# Mutating a minibinder against a Glycocaulis SRPBCC protein

The target is an SRPBCC domain-containing protein from Glycocaulis, possibly a single domain of it.

Target sequence: MTLSHDTVRFERSYDAMPEQVFAAGADSEAMSRWAVPGPDHELRYEASDFRVGGRDLARCGAKGDLRFRAEVLYLDIVQNERIVFAETISEAGKPLCAALVSIEIAAAGAGTRQIVTCQVTEFVDGMADGYRHGYGASLDNLAGELARAA

Starting binder sequence: RPSAFELVAEEGLPSEDRKRLMRAIAERAVRKLREAGEPGPGHPPYVYSVLTPEEAREVIREFLEELR

This is the structural model for those sequences.
């Protein structure tokens, strides 16, 4: 079976300044607040090391059943401008996908424009749609996080 | 508890039908969240944790009926 690939791209504008948008993506505690669907779900970091060559290790899913594991390797970081990382996601030890994720952040007027590009290799059918539905929704949740942060 | 991936794999569908079914499950999950007034699914795998196994089986049943 030939591997499936897909590229998913998002663009968002936020009222927050670039450094605030960057900080929300660099802080695992902030991520645990905004990158979840709601109170019945959890994103729990077991390790986080936000630097080039650093790794994150997180579990996620419904509370009481954190069946997914996400591992991140940071490949490129330019303060307030860019974060690029490789990500793998698995369920109970079974690999589901690998992705290269690029986050670009730039001032736009009084706020910020953000572009997120996810280049996904699916090991199982459906994971590109996970990025399409999930990552886009996370970026909408980020707007709420940025409005709350002071 | 079986995941949506395990439930779909049990059906033994050809690859194209399996992709369409996984998409249907994801779309139903997004609709469930929207109807409950919840934020979207968040990080990429969450969309596949939103439906209960019973709800995912319902989507599978509906999909298989439409293939006929």
């Amino acid at each position: 079976m030939t591997l499936s690939h897909d590229t998913v791209r998002f663009e968002r504008s936020y009222d927050a300044m670039p450094e605030q948008v960057f900080a929300a993506g660099a802080d695992s505690e902030a991520m645990s607040r905004w990158a979840v669907p709601g109170p019945d779900h959890e994103l729990r970091y077991e390790a986080s090391d936000f630097r080039v060559g650093g790794r994150d290790l997180a579990r996620c899913g419904a509370k009481g059943d954190l069946r997914f594991r996400a591992e991140v390797l940071y490949l490129d970081i330019v303060q307030n401008e860019r974060i690029v990382f490789a990500e793998t996601i698995s369920e109970a030890g079974k690999p589901l996908c690998a992705a290269l994720v690029s986050i670009e952040i730039a001032a736009a007027g009084a706020g910020t424009r953000q572009i997120v590009t996810c280049q996904v290799t699916e090991f199982v059918d459906g994971m590109a749609d996970g990025y399409r539905h999930g990552y886009g929704a996370s970026l909408d949740n980020l707007a709420g996080e940025l409005a709350r942060a002071a | 508890r079986p995941s949506a991936f395990e439930l779909v794999a049990e059906e033994g569908l050809p690859s194209e039908d399996r992709k369409r079914l996984m998409r249907a499950i994801a779309e139903r999950a997004v609709r469930k969240l929207r109807e409950a007034g919840e934020p979207g699914p968040g990080h990429p795998p969450y969309v596949y944790s939103v439906l209960t196994p019973e709800e995912a089986r319902e989507v599978i049943r509906e999909f298989l009926e439409e293939l006929r």

All structures and binding outcomes here are predictions, with no affinity measurements behind them.

## 1. Glu38→Lys

With Glu38→Lys installed, the binder is predicted to be superior, and this mutant becomes the parent sequence. The loop glutamate only grazes target Pro37, Gly38 and Pro39, and the lysine only grazes target Asp40. A positive charge may suit that acidic neighbor, but no salt bridge forms and the contacts do not explain the gain.

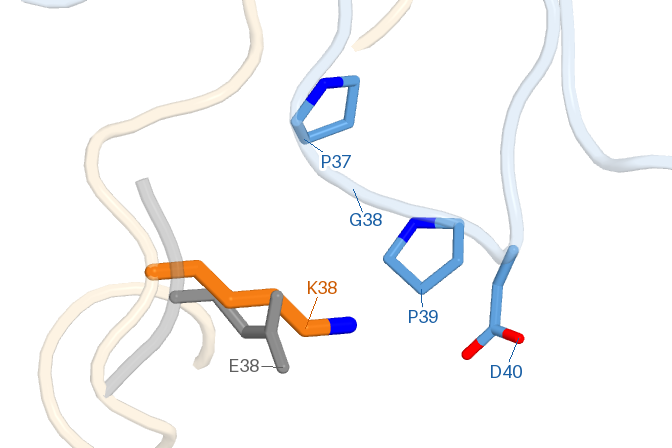
Glu38→Lys near target Pro37 and Asp40, with the old side chain gray, the new one orange and target residues blue. Dashes in these pictures mark polar contacts in a single prediction; the text goes by what most predictions agree on, which may be fewer bonds.

## 2. Pro45→Trp

For Pro45→Trp, the model expects binding to fall, so the parent sequence stays. The proline, in helix 3, rests against target Phe68 and Ile89. Tryptophan keeps Phe68 and reaches Cys60, but both it and binder Pro44 lose Ile89. The large ring probably keeps the helix from settling into this hydrophobic patch.

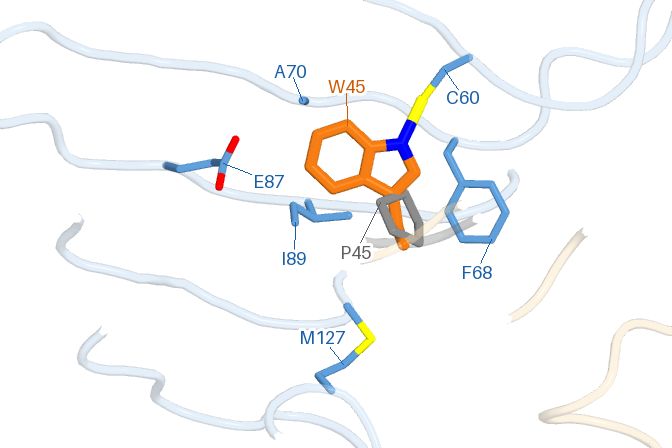
Pro45→Trp among target Cys60, Phe68 and Ile89.

## 3. Phe5→Tyr, Met22→Phe, Val30→Ile

After Phe5→Tyr, Met22→Phe and Val30→Ile, the binder likely binds far more loosely, and the mutant is dropped. In helix 1, Phe5 lies against target Leu96, Val124 and Met127, while tyrosine retains only Val124. In helix 2, Phe22 adds target Gly126 to the methionine's contact with Asp125, and Ile30 stays on target His133. The thinner packing at position 5 may matter, but no mutation is tested alone.

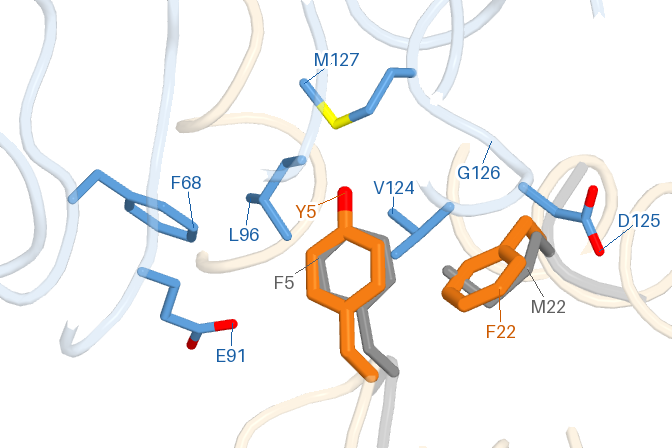
Phe5→Tyr and Met22→Phe near target Leu96, Val124, Asp125 and Met127.

## 4. Arg1→Trp, Arg23→Thr, Pro45→Leu

If you make Arg1→Trp, Arg23→Thr and Pro45→Leu, predicted binding goes down sharply, so none is kept. The N-terminal arginine's salt bridge to target Asp65 gives way to a backbone hydrogen bond with Arg67. In helix 2, Thr23 trades a salt bridge to target Asp129 for a hydrogen bond. Leu45 adds target Cys60, but binder Pro44 again loses Ile89. Lost charge pairing and crowding could both contribute.

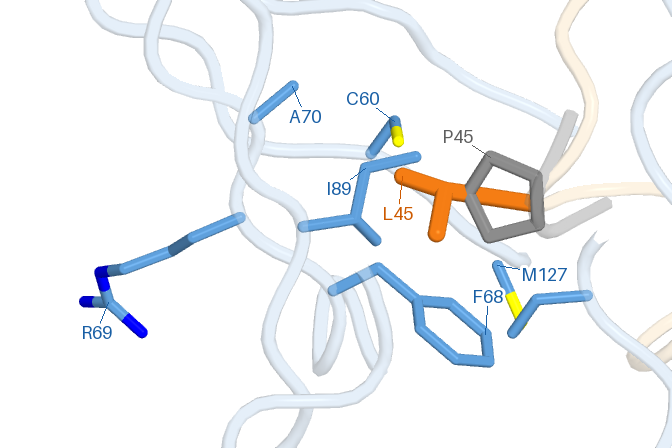
Pro45→Leu beside target Cys60, Phe68 and Ile89.

## 5. Phe5→Tyr, Val30→Ile, Ser49→Thr

With Phe5→Tyr, Val30→Ile and Ser49→Thr, the modelled grip on the target is about as tight as before, and the parent sequence stands. Tyr5 loses target Met127 but hydrogen-bonds to Glu91 and touches Lys94. Ile30 remains on target His133. In helix 3, Thr49 settles against target Phe68, which serine only brushes. Gains and losses may cancel, and evidently Tyr5 and Ile30 can be tolerated together.

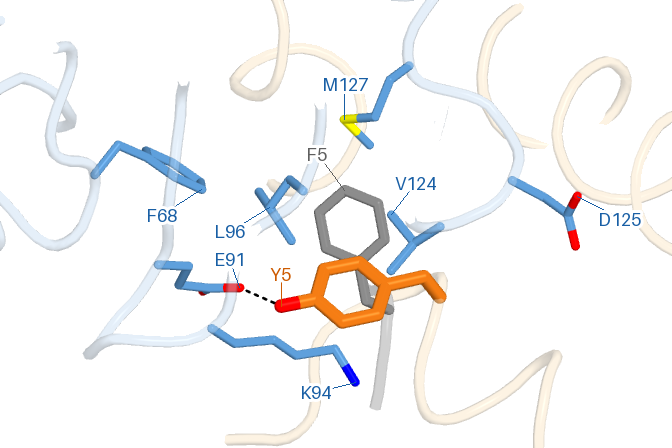
Phe5→Tyr near target Glu91, Lys94, Leu96 and Val124.

## 6. Ser15→Asp, Ala26→Gly, Ser49→Lys

By the model's reckoning, the mutant with Ser15→Asp, Ala26→Gly and Ser49→Lys is a much weaker binder than the parent sequence, which stays. Lys49 gains packing against target Phe68 and a salt bridge to Glu91. In helix 2, Asp15 loses the serine's faint contact with target Asp125, and Gly26, like alanine, hardly reaches His133. Charge repulsion or a helix loosened by glycine might outweigh the new bridge.

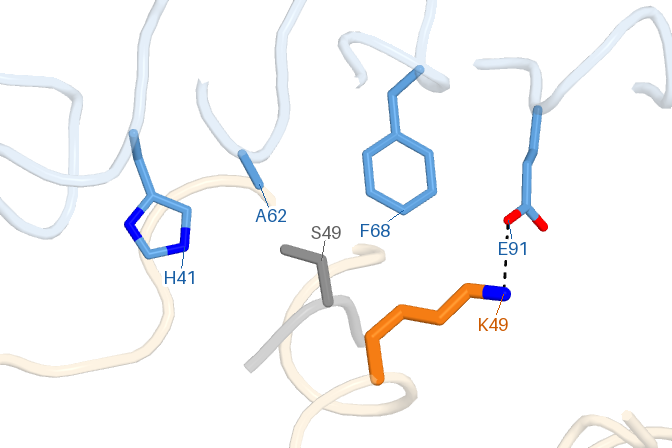
Ser49→Lys beside target His41, Phe68 and Glu91.

## 7. Pro45→Ala, Tyr46→Met, Ser49→Thr

With Pro45→Ala, Tyr46→Met and Ser49→Thr installed, the binder is predicted to be far superior, and this becomes the parent sequence. Ala45 keeps target Phe68 and releases Ile89. Met46 preserves the tyrosine's packing against target Val36, Pro37, His41, Cys60 and Gly61, without its hydrogen bonds to the backbone of Glu42 and Leu43. Thr49 now hydrogen-bonds to target His41 and rests against Gly61 and Phe68.

Slimmer side chains at 45 and 46 may let helix 3 seat better, although the credit belongs to the three mutations together.

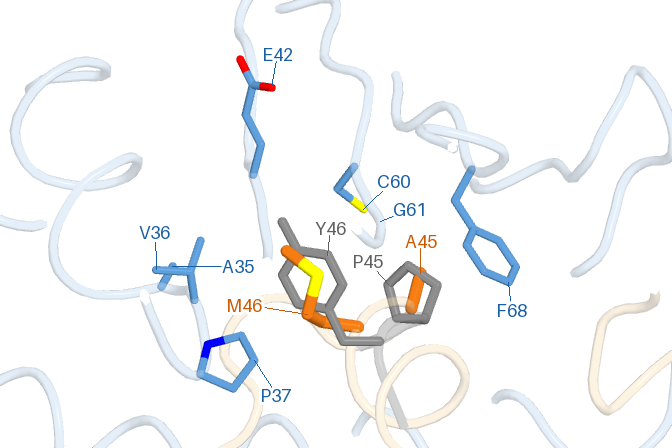
Tyr46→Met and Pro45→Ala among target Val36, Pro37, Cys60 and Phe68.

## 8. Pro41→Arg

For Pro41→Arg, the model expects binding to fall steeply, so proline stays. In the loop before helix 3, it lies against target Gly134, whereas arginine touches Ala137 instead. Binder Glu27 also loses hold of target His133. A compact, rigid ring probably fits the surface over a glycine, and shapes the loop, better than a long flexible chain.

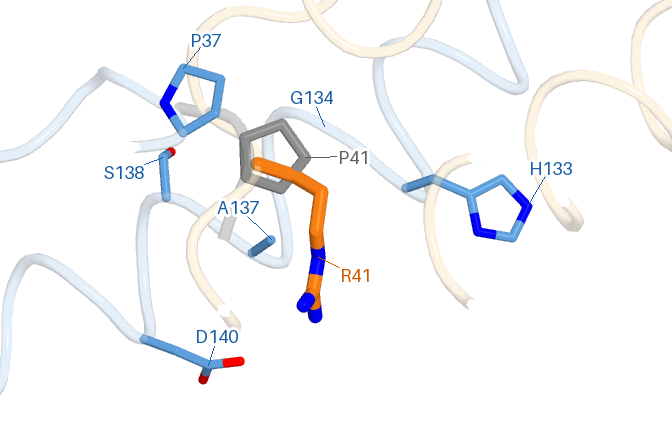
Pro41→Arg near target His133, Gly134 and Ala137.

## 9. Ser15→Leu, Arg18→Glu, Arg23→Val

After Ser15→Leu, Arg18→Glu and Arg23→Val, the binder likely binds much more loosely, and the parent sequence is retained. Leu15 loses the serine's hydrogen bond to target Asp125, and Glu18 replaces a salt bridge to that aspartate with a like charge. Val23 still touches target Asp129 but cannot pair with its charge. Together they strip helix 2 of polar partners for this acidic stretch, a plausible cause.

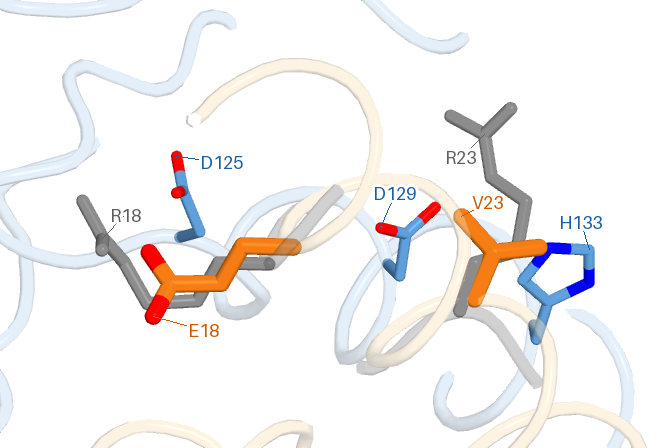
Arg23→Val and Arg18→Glu facing target Asp125 and Asp129.

## 10. Leu33→Ala, Ala45→Met, Val47→Phe

If you make Leu33→Ala, Ala45→Met and Val47→Phe, computed binding drops a long way, so the mutant is set aside. Shortening Leu33 in helix 2 removes its contact with target Pro37. Met45 reaches past target Phe68 to Ile89 and Met127, and Phe47 shifts from the valine's partner, target Gly134, to Gly130 and His133. The added bulk may wedge helix 3 out of place, though the shortened residue 33 could also be responsible.

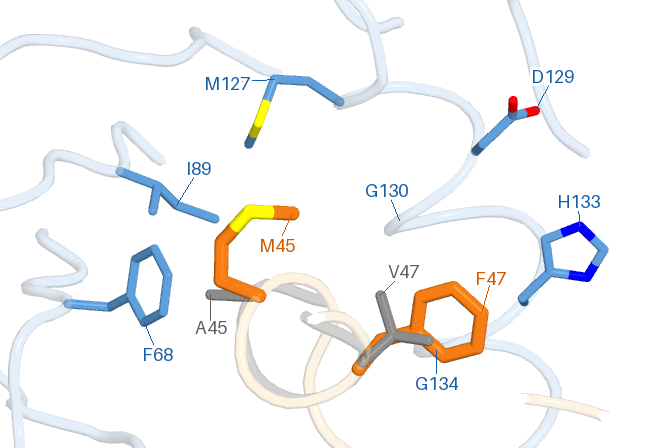
Ala45→Met and Val47→Phe near target Phe68, Ile89, Gly130 and His133.

## 11. Glu27→Arg, Ala45→Val, Val50→Leu

With Glu27→Arg, Ala45→Val and Val50→Leu, the predicted grip is looser than before, and the parent sequence stays. Arg27 touches target His133 but lacks the glutamate's hydrogen bond. Val45 adds target Ile89 and Met127, and Leu50, just past helix 3, reaches target Pro37. Meanwhile binder Met46 loses target Val36, and binder His43 loses Cys60. The larger side chains seem to gain contacts at their neighbors' expense.

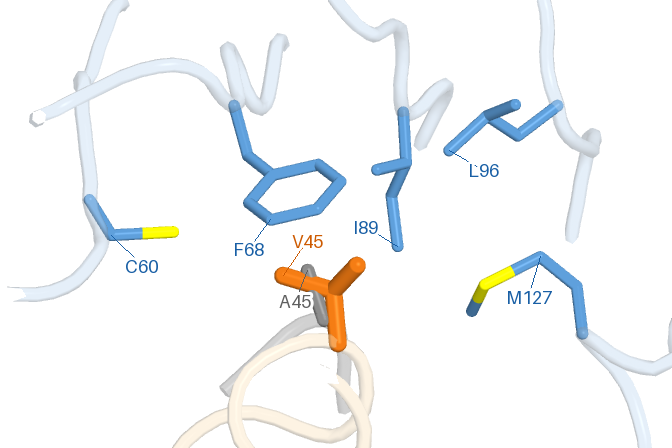
Ala45→Val among target Phe68, Ile89 and Met127.

## 12. Pro2→Lys, Phe5→Tyr, Met22→Phe

By the model's reckoning, the mutant with Pro2→Lys, Phe5→Tyr and Met22→Phe is a stronger binder than the parent sequence, and replaces it. Neither residue at position 2 steadily touches the target. Tyr5 keeps target Phe68, Leu96, Val124 and Met127, adds Glu91 and Gly126, and hydrogen-bonds to the Met127 backbone. Phe22 covers target Asp125 as well as Gly126.

Mutant 3 carries the same two aromatic residues and is predicted to bind far worse than its own parent. The remodelled helix 3 may now let them fit, but positions 2 and 30 also differ.

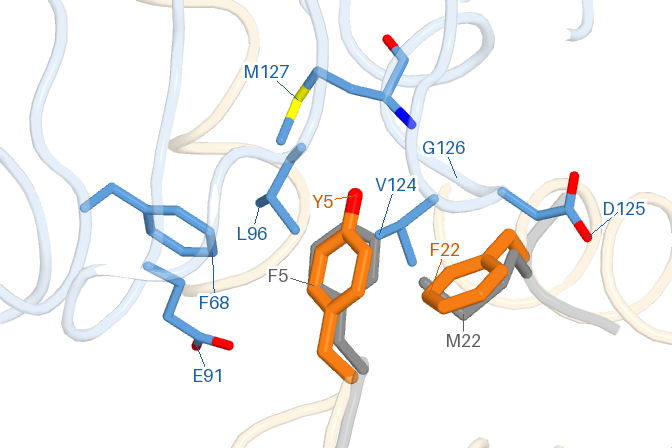
Phe5→Tyr and Met22→Phe near target Phe68, Asp125, Gly126 and Met127.

## 13. Arg23→Leu, Glu27→Asp, Pro44→Ala

With Arg23→Leu, Glu27→Asp and Pro44→Ala installed, the binder is predicted to be far inferior, and none is carried forward. Leu23 touches target Asp129 and His133 but gives up the salt bridge. The shorter Asp27 no longer reaches target His133. At the start of helix 3, Pro44 nestles against target Gly130, Tyr131 and Tyr135, while alanine keeps only Tyr131. Any of these losses could contribute.

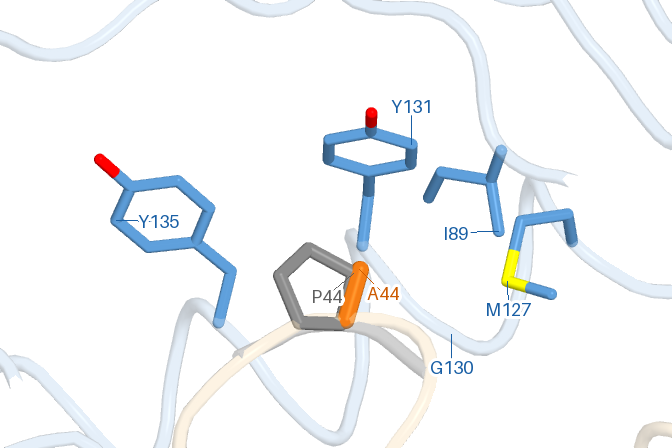
Pro44→Ala beside target Gly130, Tyr131 and Tyr135.

## 14. Leu33→Tyr

For Leu33→Tyr, the model expects a large fall in binding, so leucine remains. Both side chains touch target Pro37, but with tyrosine, binder Pro39 loses that same residue, Val30 loses target Ala137 and Val47 slips from target Gly134 to Gly130. The bigger ring appears to disturb the surrounding fit without finding a new partner.

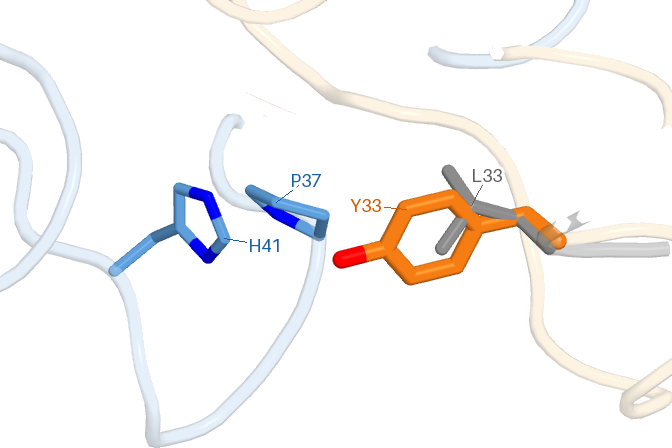
Leu33→Tyr next to target Pro37 and His41.

## 15. Tyr5→Asp

After Tyr5→Asp, the binder likely binds far more loosely, and tyrosine is kept. Aspartate gives up all the ring's packing, including target Phe68, Leu96, Val124 and Met127, and puts a negative charge near Glu91. Binder Ser3 also loses its hydrogen bond to that glutamate. A short acid seems ill suited to a hydrophobic patch with an acidic rim.

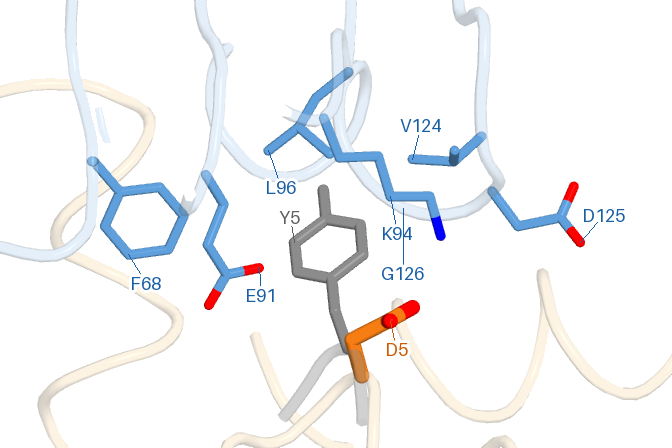
Tyr5→Asp among target Phe68, Glu91, Leu96 and Val124.

## 16. Glu6→Asp

If you make Glu6→Asp, predicted binding stays about where it is, and the parent sequence is unchanged. The helix 1 glutamate only skims target Arg67. Aspartate forms a salt bridge with it but also sits near target Glu91, so attraction and repulsion may offset each other.

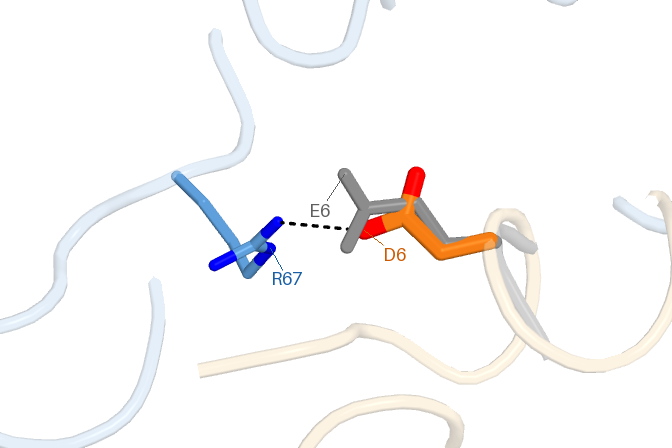
Glu6→Asp beside target Arg67.

## 17. Tyr48→Gln

The Tyr48→Gln mutant's modelled grip is much looser than before, so tyrosine stays. From helix 3, it lies against target Phe68, Gly126 and Met127 and hydrogen-bonds to the Gly126 backbone. Glutamine scarcely reaches Gly126, and binder Tyr5 loses its hydrogen bond to target Met127. The two tyrosines may support each other on this shared surface.

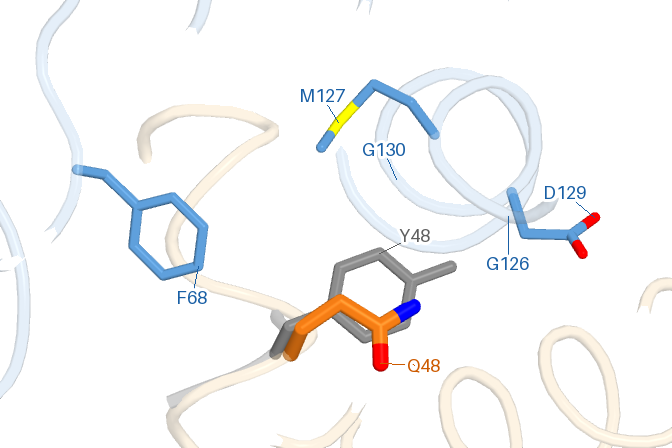
Tyr48→Gln near target Phe68, Gly126 and Met127.

## 18. Tyr5→Glu

By the model's reckoning, the Tyr5→Glu mutant is a far weaker binder than the parent sequence and is discarded. Glutamate makes a salt bridge to target Lys94, but lies near Glu91 and abandons the ring's packing. Binder Ala45 and Tyr48 also lose target Met127 and Phe68, respectively. Charge pairing apparently cannot replace aromatic cover here.

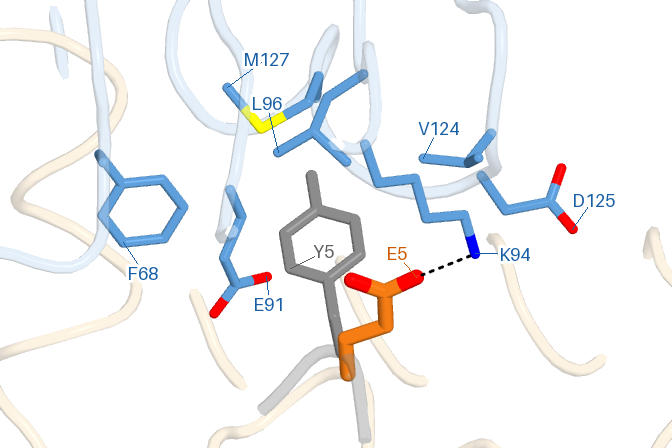
Tyr5→Glu among target Glu91, Lys94, Leu96 and Met127.

## The resulting design

Mutant 12 is the best overall, with a confidently modelled interface and far better predicted binding than the start. It carries Pro2→Lys, Phe5→Tyr, Met22→Phe, Glu38→Lys, Pro45→Ala, Tyr46→Met and Ser49→Thr.

Final binder sequence: RKSAYELVAEEGLPSEDRKRLFRAIAERAVRKLREAGKPGPGHPAMVYTVLTPEEAREVIREFLEELR

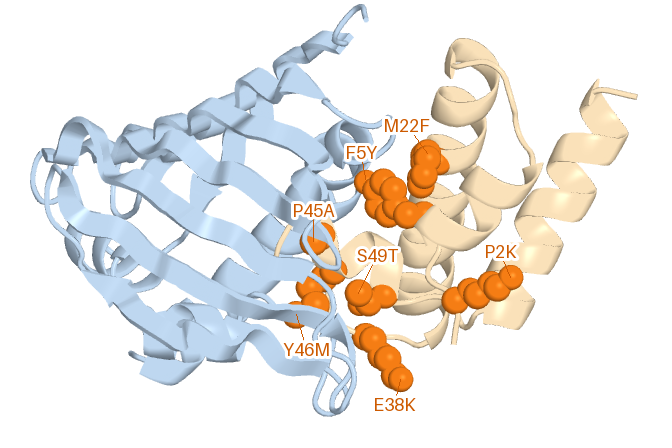
The final complex, with the target pale blue, the binder pale orange and side chains that differ from the start as orange spheres.

## What this target wants

The predictions favor aromatic rings at binder positions 5 and 48, covering the target surface around Phe68, Gly126 and Met127. Tyrosines there also hydrogen-bond to the target backbone, though the benefit of Tyr5 and Phe22 depends on the rest of the sequence. Acids at 5 and glutamine at 48 are strongly disfavored.

Around helix 3, the preference is for a close fit: prolines at 41 and 44, a small residue at 45, flexible hydrophobic methionine at 46 and threonine at 49, facing target His41. Much of that evidence comes from combined mutations. Added bulk at 33, 41 or 45 is best avoided, even when it brings new contacts.

On helix 2, the predictions favor keeping Ser15 and Arg18 opposite target Asp125, and Arg23 opposite Asp129, although none is tested alone. Lysine is preferred to glutamate at binder position 38, for uncertain reasons. Elsewhere, a new salt bridge does not by itself improve predicted binding, least of all when it costs hydrophobic packing.